# Side-chain substitutions in an antibody Fv against a Hymenobacter core-binding domain

The chemical problem at this site is one of mixed surfaces: small helical side chains, exposed hydrophobic groups, a basic side chain and open loop backbone lie close together, and a binder must cover the nonpolar parts without stranding the polar ones. The target is a core-binding (CB) domain-containing protein from Hymenobacter, and the binder is an antibody Fv. All structures and binding effects here are computed, and none is measured.

Target sequence: MLHTAAFTTWMLNQGYPPKTPRAYLRDIERAVARTGVALEPISVANTNQLLHRIDNESLARTRKQISNDKSAVNCYHEFRTGLALPGYKRRGAQLAAAV

Starting Fv: VH: QVQLLESGAVLARPGTSVKISCKASGFDEDLLNSHWVKQRPGQGLEWIGGNLYLFGLTMYDPKFQGRVTITADTSTSTVFMELSSLRSEDTAVYYCARKLSFSFAYWGQGTLVTVSS VL: DIQMTQSPSSLSASVGDRVTITCKASQDIRLSLSWYQQKPEKAPKSLIYYTSFLEDGVPSRFSGSGSGTDYTLTISSLQPEDFATYYCLQSRSNTSTFGGGTKVEIK

The two are predicted to dock like this:
Amino acid sequence: MLHTAAFTTWMLNQGYPPKTPRAYLRDIERAVARTGVALEPISVANTNQLLHRIDNESLARTRKQISNDKSAVNCYHEFRTGLALPGYKRRGAQLAAAV
Amino acid sequence: QVQLLESGAVLARPGTSVKISCKASGFDEDLLNSHWVKQRPGQGLEWIGGNLYLFGLTMYDPKFQGRVTITADTSTSTVFMELSSLRSEDTAVYYCARKLSFSFAYWGQGTLVTVSS
Amino acid sequence: DIQMTQSPSSLSASVGDRVTITCKASQDIRLSLSWYQQKPEKAPKSLIYYTSFLEDGVPSRFSGSGSGTDYTLTISSLQPEDFATYYCLQSRSNTSTFGGGTKVEIK
């Protein structure tokens, strides 16, 4: 079960735009439903498995759609663990939230 | 489910070292956000340090810097804390904990270290 | 270094009382505060994470609030099993700091 309310509050506190948390949660929920890969209980292994499945959708989905899903999943992982996965770059909010 | 099991109680002499282990099950071995907490008899909780193993980062409270070393062995899902140059004020219970969403969500049972001359 | 001042250090209360415990940080901790309950000879138990979100299985009589430097744990109607010592923890960055604790005793 995703920590929906806490994730939303954390994202707003990080300086993400007001509508971004809802969009990210929708992208995560759709990705989980589409791939069958659960993100909770949170782990690097589960997160990487989901990210891998999203990458393998390139024939059915645009590069933009895949990038959006990966950003949402990585953002949720960072909220849960306090650590961005190697290679993850925050989209849009990284400089505004740095302080 | 997630469980943290610490090594057994230790009797130690001043000036020696102790190494405590914390074995986890149900954790992601590749991302150890493990922390150590000290509690002297009848006293409050005191953060010692934490290990962000995946990124090669270990952070310590300045009071413990130089005497404490936190390490991990992902092959056995075990985190260690070594405290050197032991003193009588190091007599305490030492807890390991796993941090998730800004909270120590899981705790070991505690390891009593007694330092006596 | 972020310092945490927890008050009161102890209190006496009766079953059914409303209990309020406060933690003040020396600087803004951006909601990165959690609350723990500890009974004698037991490991601490997490109650609340990220200021106000209850851990699974924690009764709804527990609530957390606050922002910036000022944070509060409230027990709306104290029960016999709630007599314990309570701690806050700040975790804004990669380091953490406990408050001094509040011992809640039966009156």

Numbering is sequential along each chain rather than by an antibody convention. In the starting model, the light chain lies along the target helix bearing A5, A6, T9, W10 and N13. Heavy CDR-H3 meets target W10, I42, F79 and R80, while CDR-H1 and CDR-H2 cover V44, T81 and the L83–P86 loop. Each variant is compared with the baseline, the best design so far.

## Light F53I

Light F53I, within the binding region, is predicted to strongly disfavor binding. In the baseline, this CDR-L2 ring rests on target A5, A6 and T9, whereas the variant cannot be placed with confidence. A flat ring plausibly covers these small side chains better than branched isoleucine does.

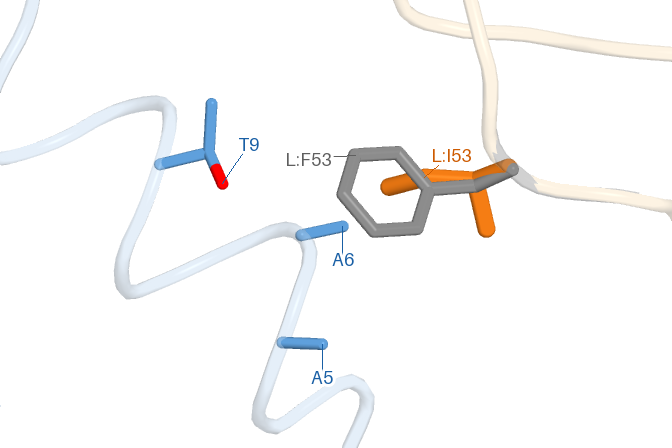
Light F53I, laid onto the baseline pose beside target A5, A6 and T9, with the old side chain gray, the new one orange and target residues blue. Throughout, dashed lines are the polar contacts of just the one model drawn; some don't hold up in repeat predictions, and the text doesn't count them.

## Heavy F55Y/L100T with light Y50L/F53L

Heavy F55Y/L100T with light Y50L/F53L probably leaves the Fv binding much less tightly in the model. No reliable pose emerges. The substitutions disturb heavy-chain packing on the target's L83–P86 loop, I42 and R80, and remove both light CDR-L2 rings from the helix, so no single one can be blamed.

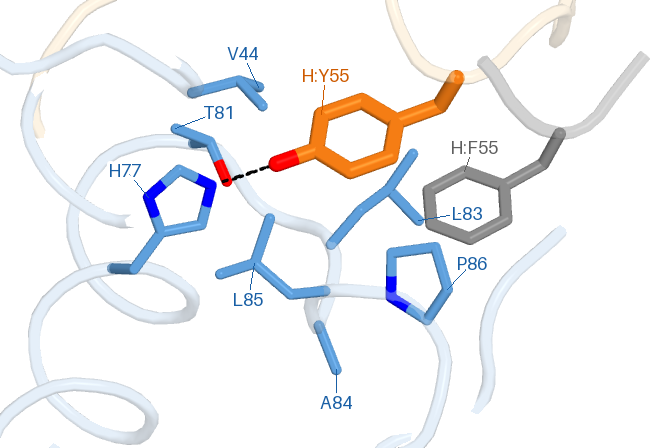
Heavy F55Y with target V44, H77, T81 and L83–P86.

## Heavy D30E/L31P/N33F with light L31P

On the computed evidence, heavy D30E/L31P/N33F with light L31P is a loss for binding. Heavy E30 still touches target V44, and heavy position 31 remains out of steady contact. Heavy F33 packs against target T81 and L83 but gives up the asparagine's hydrogen bond to the T81 backbone. Light P31 stays against target N13, while neighboring light R30 loses its backbone hydrogen bond to that residue. The added packing apparently fails to offset the polar losses.

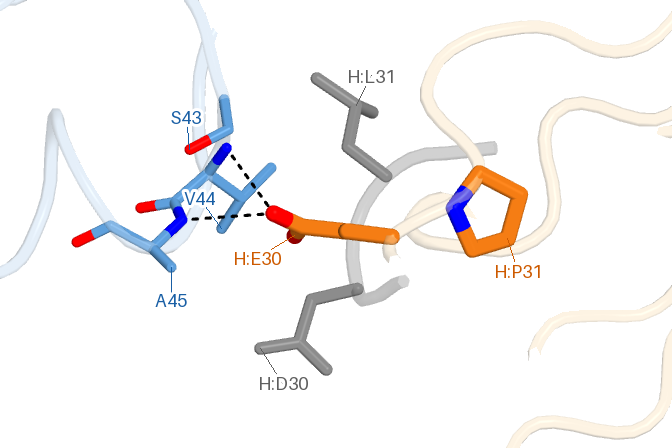
Heavy D30E/L31P near target S43, V44 and A45, with the baseline binder laid onto the new pose.

## Heavy L31Y/F55M

Of the baseline and the heavy L31Y/F55M variant, neither is predicted to be the clearly better binder. Heavy Y31, like the leucine, makes no steady contact. Heavy M55 keeps target L83 but leaves L85 and P86, suggesting that those outer contacts are dispensable here. The baseline is retained.

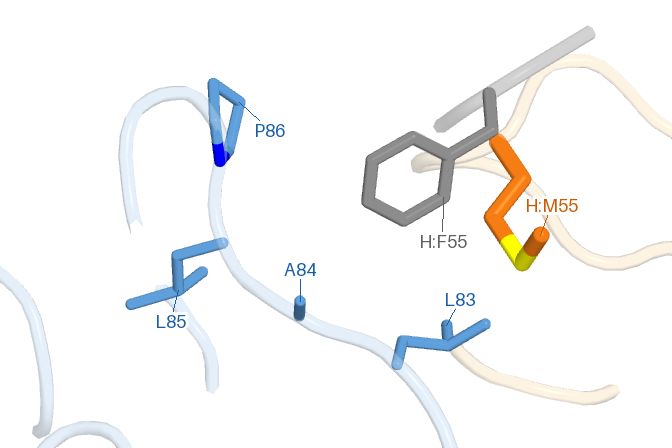
Heavy F55M beside the target's L83–P86 loop.

## Heavy N33F/F55R/L100P with light Y50S

For heavy N33F/F55R/L100P with light Y50S, predicted binding is greatly weakened, and the pose is uncertain. The variant removes side chains that hydrogen-bond to target T81 and N13, introduces a charge where a ring met the hydrophobic loop, and constrains CDR-H3 with proline. Any of these could contribute.

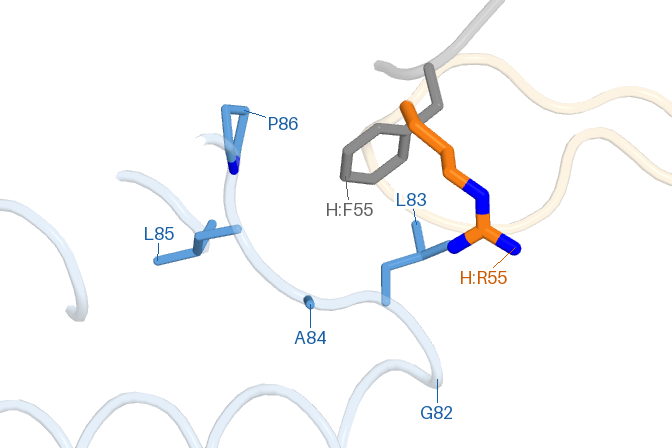
Heavy F55R, laid onto the baseline pose beside target G82–P86.

## Heavy L54W/F55Y

Heavy L54W/F55Y, in CDR-H2, is predicted to favor binding. Heavy W54 keeps the leucine's contact with target V44 but not P86. Heavy Y55 packs on target L83 and A84 rather than L83, L85 and P86, and adds hydrogen bonds to H77 and the L83 backbone. A ring with a polar tip seems suited to a loop offering both hydrophobic side chains and free backbone, although the two effects are not separated. The pair is carried forward into the baseline.

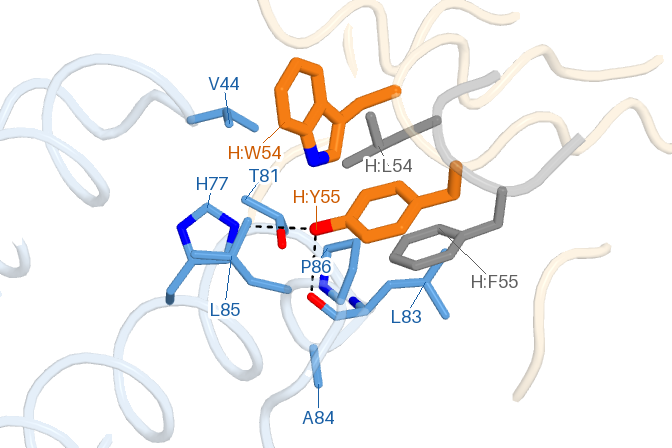
Heavy L54W/F55Y with target V44, H77, T81 and L83–P86.

## Heavy Y55F/L100I with light Y49H/Y50L

Heavy Y55F/L100I with light Y49H/Y50L is expected to leave the Fv binding far less tightly. The modelled complex is unreliable, so new contacts cannot be assigned. Gone are the tyrosines that hydrogen-bond to target H77 and L83 (heavy Y55), H3 (light Y49) and N13 (light Y50), and the side chain against target I42 and R80 changes shape.

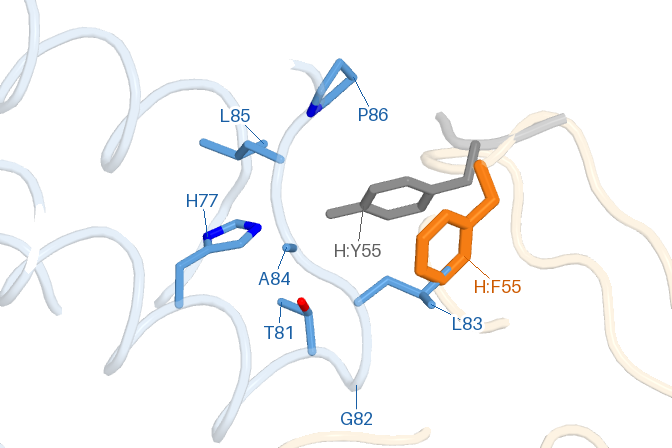
Heavy Y55F, laid onto the baseline pose beside target H77 and T81–P86.

## Heavy D30K

Heavy D30K amounts to a predicted loss for binding. In the baseline, this CDR-H1 aspartate packs on target S43 and V44 and hydrogen-bonds to the V44 backbone. Lysine only grazes V44, and heavy Y55 loses contact with target A84. A carboxylate can accept a hydrogen bond from a backbone NH and lysine cannot, which may account for the difference.

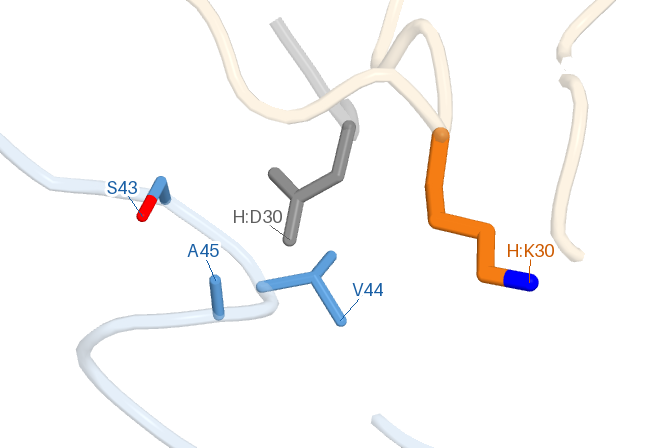
Heavy D30K beside target S43, V44 and A45.

## Heavy D28Y/D30W/L100Q with light S93W

Between the baseline and the variant carrying heavy D28Y/D30W/L100Q with light S93W, the predicted better binder is the baseline, by far. Heavy Y28 meets target A45 instead of S43, heavy W30 has no steady contact, and heavy Q100 only brushes I42 and R80. Light W93, at a previously unengaged position, scarcely reaches target V99.

Elsewhere, light Y49 gains packing on target H3, but heavy Y55 loses its bond to H77, heavy F102 leaves F79 and light L31 leaves N13. The spread of these losses suggests a shifted interface.

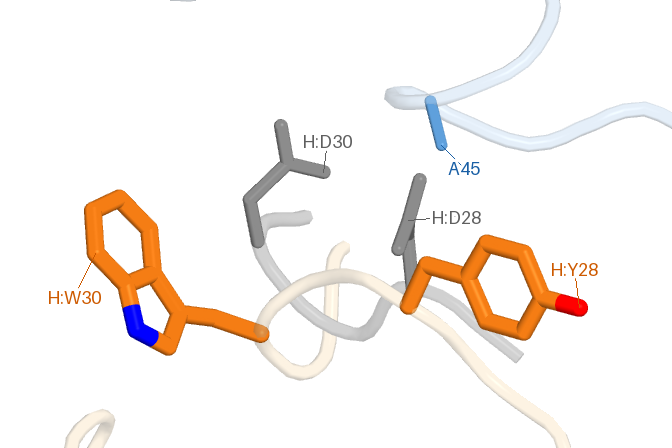
Heavy D28Y/D30W near target A45, with the baseline binder laid onto the new pose.

## Light Y49L

With light Y49L, computed binding is much weaker than for the baseline. This framework tyrosine hydrogen-bonds to target H3 and packs on A6, whereas leucine makes only marginal contact with A6. The position appears to need the reach of the ring, its hydroxyl, or both.

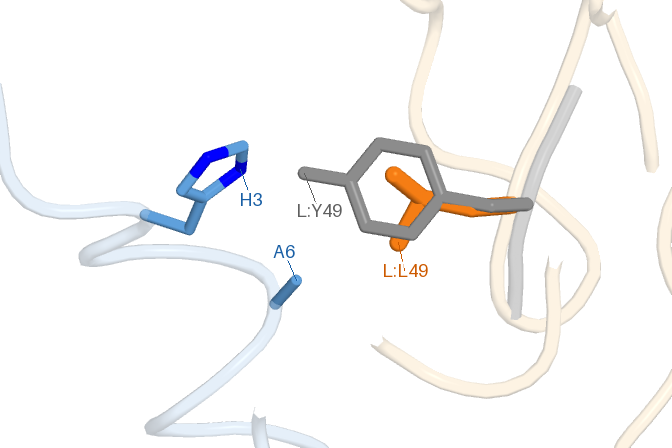
Light Y49L beside target H3 and A6.

## Light R30V/F53L

Light R30V/F53L is predicted to disfavor binding heavily, and yields no dependable pose. In the baseline, light R30 bonds to target N13 through its backbone, which valine retains in principle. The loss of the light F53 ring from target A5, A6 and T9 echoes F53I, though a contribution from R30V cannot be excluded.

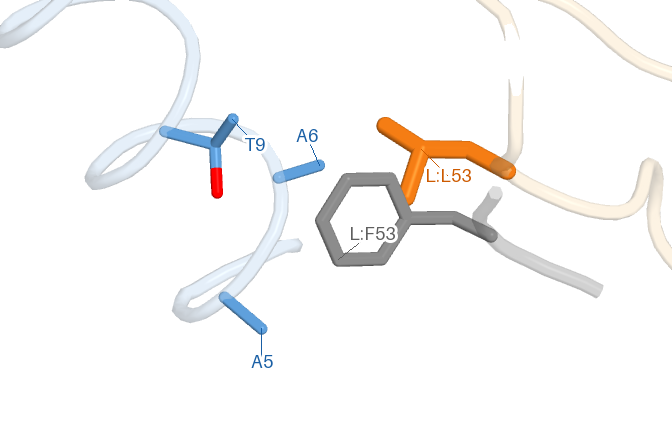
Light F53L beside target A5, A6 and T9.

## Light Y49D

Light Y49D probably leaves the Fv binding far less tightly, according to a model too uncertain to show contacts. Aspartate can form hydrogen bonds, but is likely too short to replace tyrosine's bond to target H3 and offers little surface to A6. Together with Y49L, this suggests that neither polarity nor hydrophobicity alone suffices.

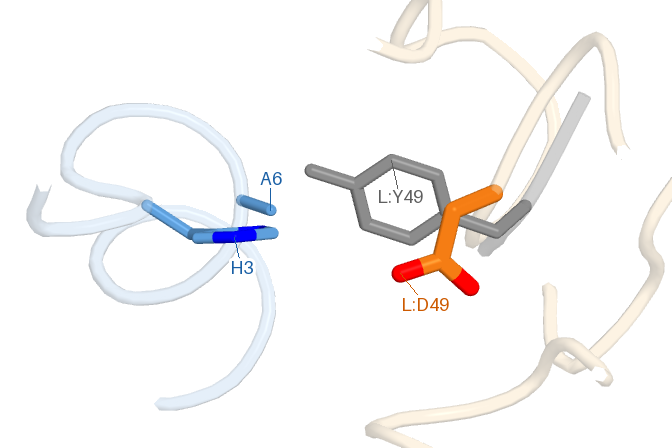
Light Y49D beside target H3 and A6.

## Heavy Y55W/L100V

By prediction, heavy Y55W/L100V is a large loss for binding. Heavy W55 still packs on target L83 and A84, but exchanges the bonds to H77 and the L83 backbone for one to the A84 backbone. The shorter heavy V100 keeps target R80 and loses I42, and heavy F102 comes away from F79. Looser CDR-H3 packing may matter as much as the change of ring.

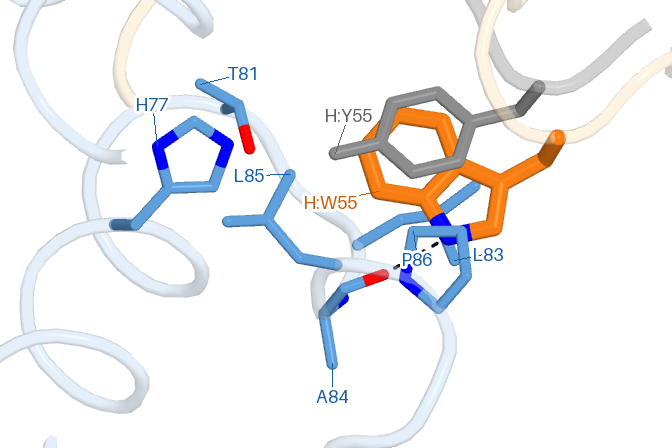
Heavy Y55W with target H77, T81 and L83–P86.

## Heavy W54L with light S96L

Of the baseline and the variant pairing heavy W54L with light S96L, the baseline is predicted to bind better. Heavy L54 leaves target V44 and only skims L83 and L85, while light position 96 has no steady contact in either design. Heavy Y55, though unchanged, loses its hydrogen bonds and its packing on target A84. The tryptophan may therefore help position its neighbor, although an indirect effect of S96L remains possible.

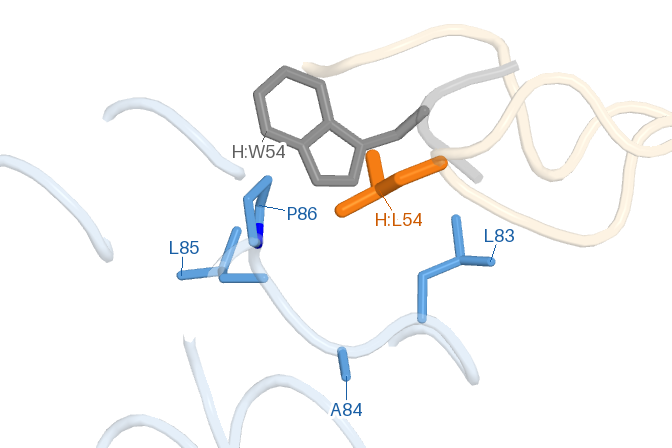
Heavy W54L near target L83–P86, with the baseline binder laid onto the new pose.

## Heavy F102Y

For heavy F102Y, predicted binding is improved relative to the baseline. The CDR-H3 phenylalanine packs on target W10 and F79. Tyrosine gives up F79 but stays on W10 and adds a hydrogen bond to it, plausibly through the indole NH, while light Y49 gains packing on target H3. The hydroxyl appears to supply a polar partner without sacrificing the aromatic contact with W10. This substitution joins the baseline.

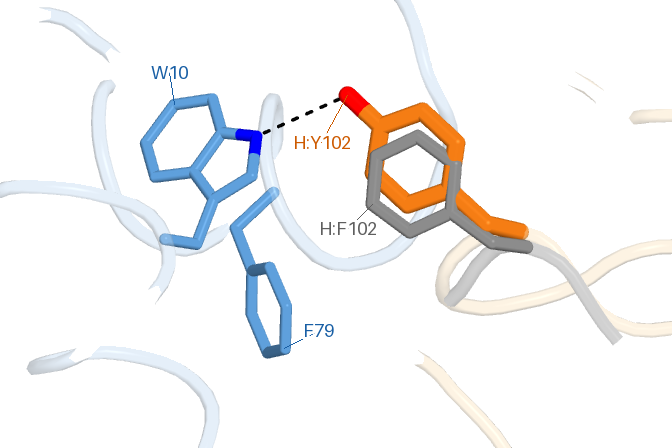
Heavy F102Y beside target W10 and F79.

## Heavy D28T/Y55H/G56N/L100E

Heavy D28T/Y55H/G56N/L100E is predicted to favor binding. Heavy positions 28 and 56 have no steady contact before or after. Heavy H55 packs on target L83 and P86 rather than L83 and A84, and its backbone hydrogen-bond partner shifts from L83 to A84. Heavy E100 preserves the leucine's packing on target I42 and R80 and adds a salt bridge to R80. Heavy W54 also gains contact with target T81, and heavy R98 bonds to the I42 backbone.

Charge pairing is an attractive explanation, but no variant isolates it. All four substitutions are carried forward.

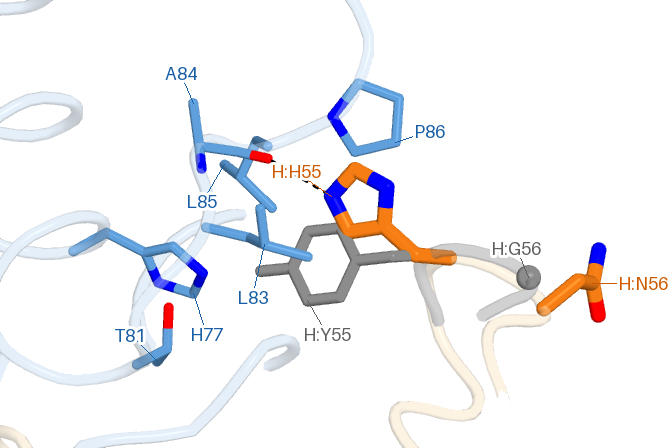
Heavy Y55H/G56N with target H77, T81 and L83–P86.

## The resulting design

The best design overall carries heavy D28T/L54W/F55H/G56N/L100E/F102Y and the original light chain. It is predicted to bind far better than the starting Fv, with a confidently modelled interface.

Final Fv: VH: QVQLLESGAVLARPGTSVKISCKASGFTEDLLNSHWVKQRPGQGLEWIGGNLYWHNLTMYDPKFQGRVTITADTSTSTVFMELSSLRSEDTAVYYCARKESYSFAYWGQGTLVTVSS VL: DIQMTQSPSSLSASVGDRVTITCKASQDIRLSLSWYQQKPEKAPKSLIYYTSFLEDGVPSRFSGSGSGTDYTLTISSLQPEDFATYYCLQSRSNTSTFGGGTKVEIK

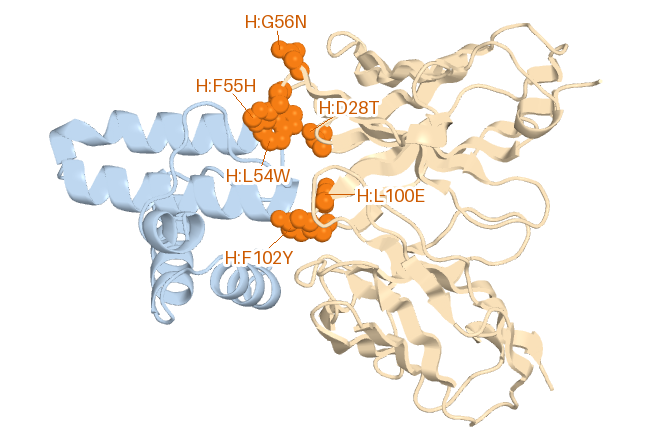
The final complex, with the target pale blue, the binder pale orange and side chains that differ from the start shown as orange spheres.

## What this target wants from a binder

Along the target's N-terminal helix, the predictions favor the original aromatic residues: light F53 over A5, A6 and T9, and light Y49 reaching H3. Light Y50 spans target T9, W10 and N13, and is replaced only in combinations, all unfavorable.

In CDR-H3, they favor tyrosine at heavy 102 for packing and hydrogen bonding with target W10. Heavy 100 appears to need enough length to cover target I42 and R80, with glutamate also complementing the arginine's charge, next to heavy S101, which hydrogen-bonds to R80.

In CDR-H2, the favored arrangement is a bulky heavy W54, which in the final model contacts target V44, H77, T81, L83 and L85, beside a polar ring such as tyrosine or histidine at heavy 55. In CDR-H1, small polar side chains at heavy 30 and 33 engage the target backbone at V44 and T81.

The predictions argue against aliphatic or short acidic replacements for the light-chain rings, against lysine at heavy 30, and against added bulk that comes at the expense of backbone hydrogen bonds.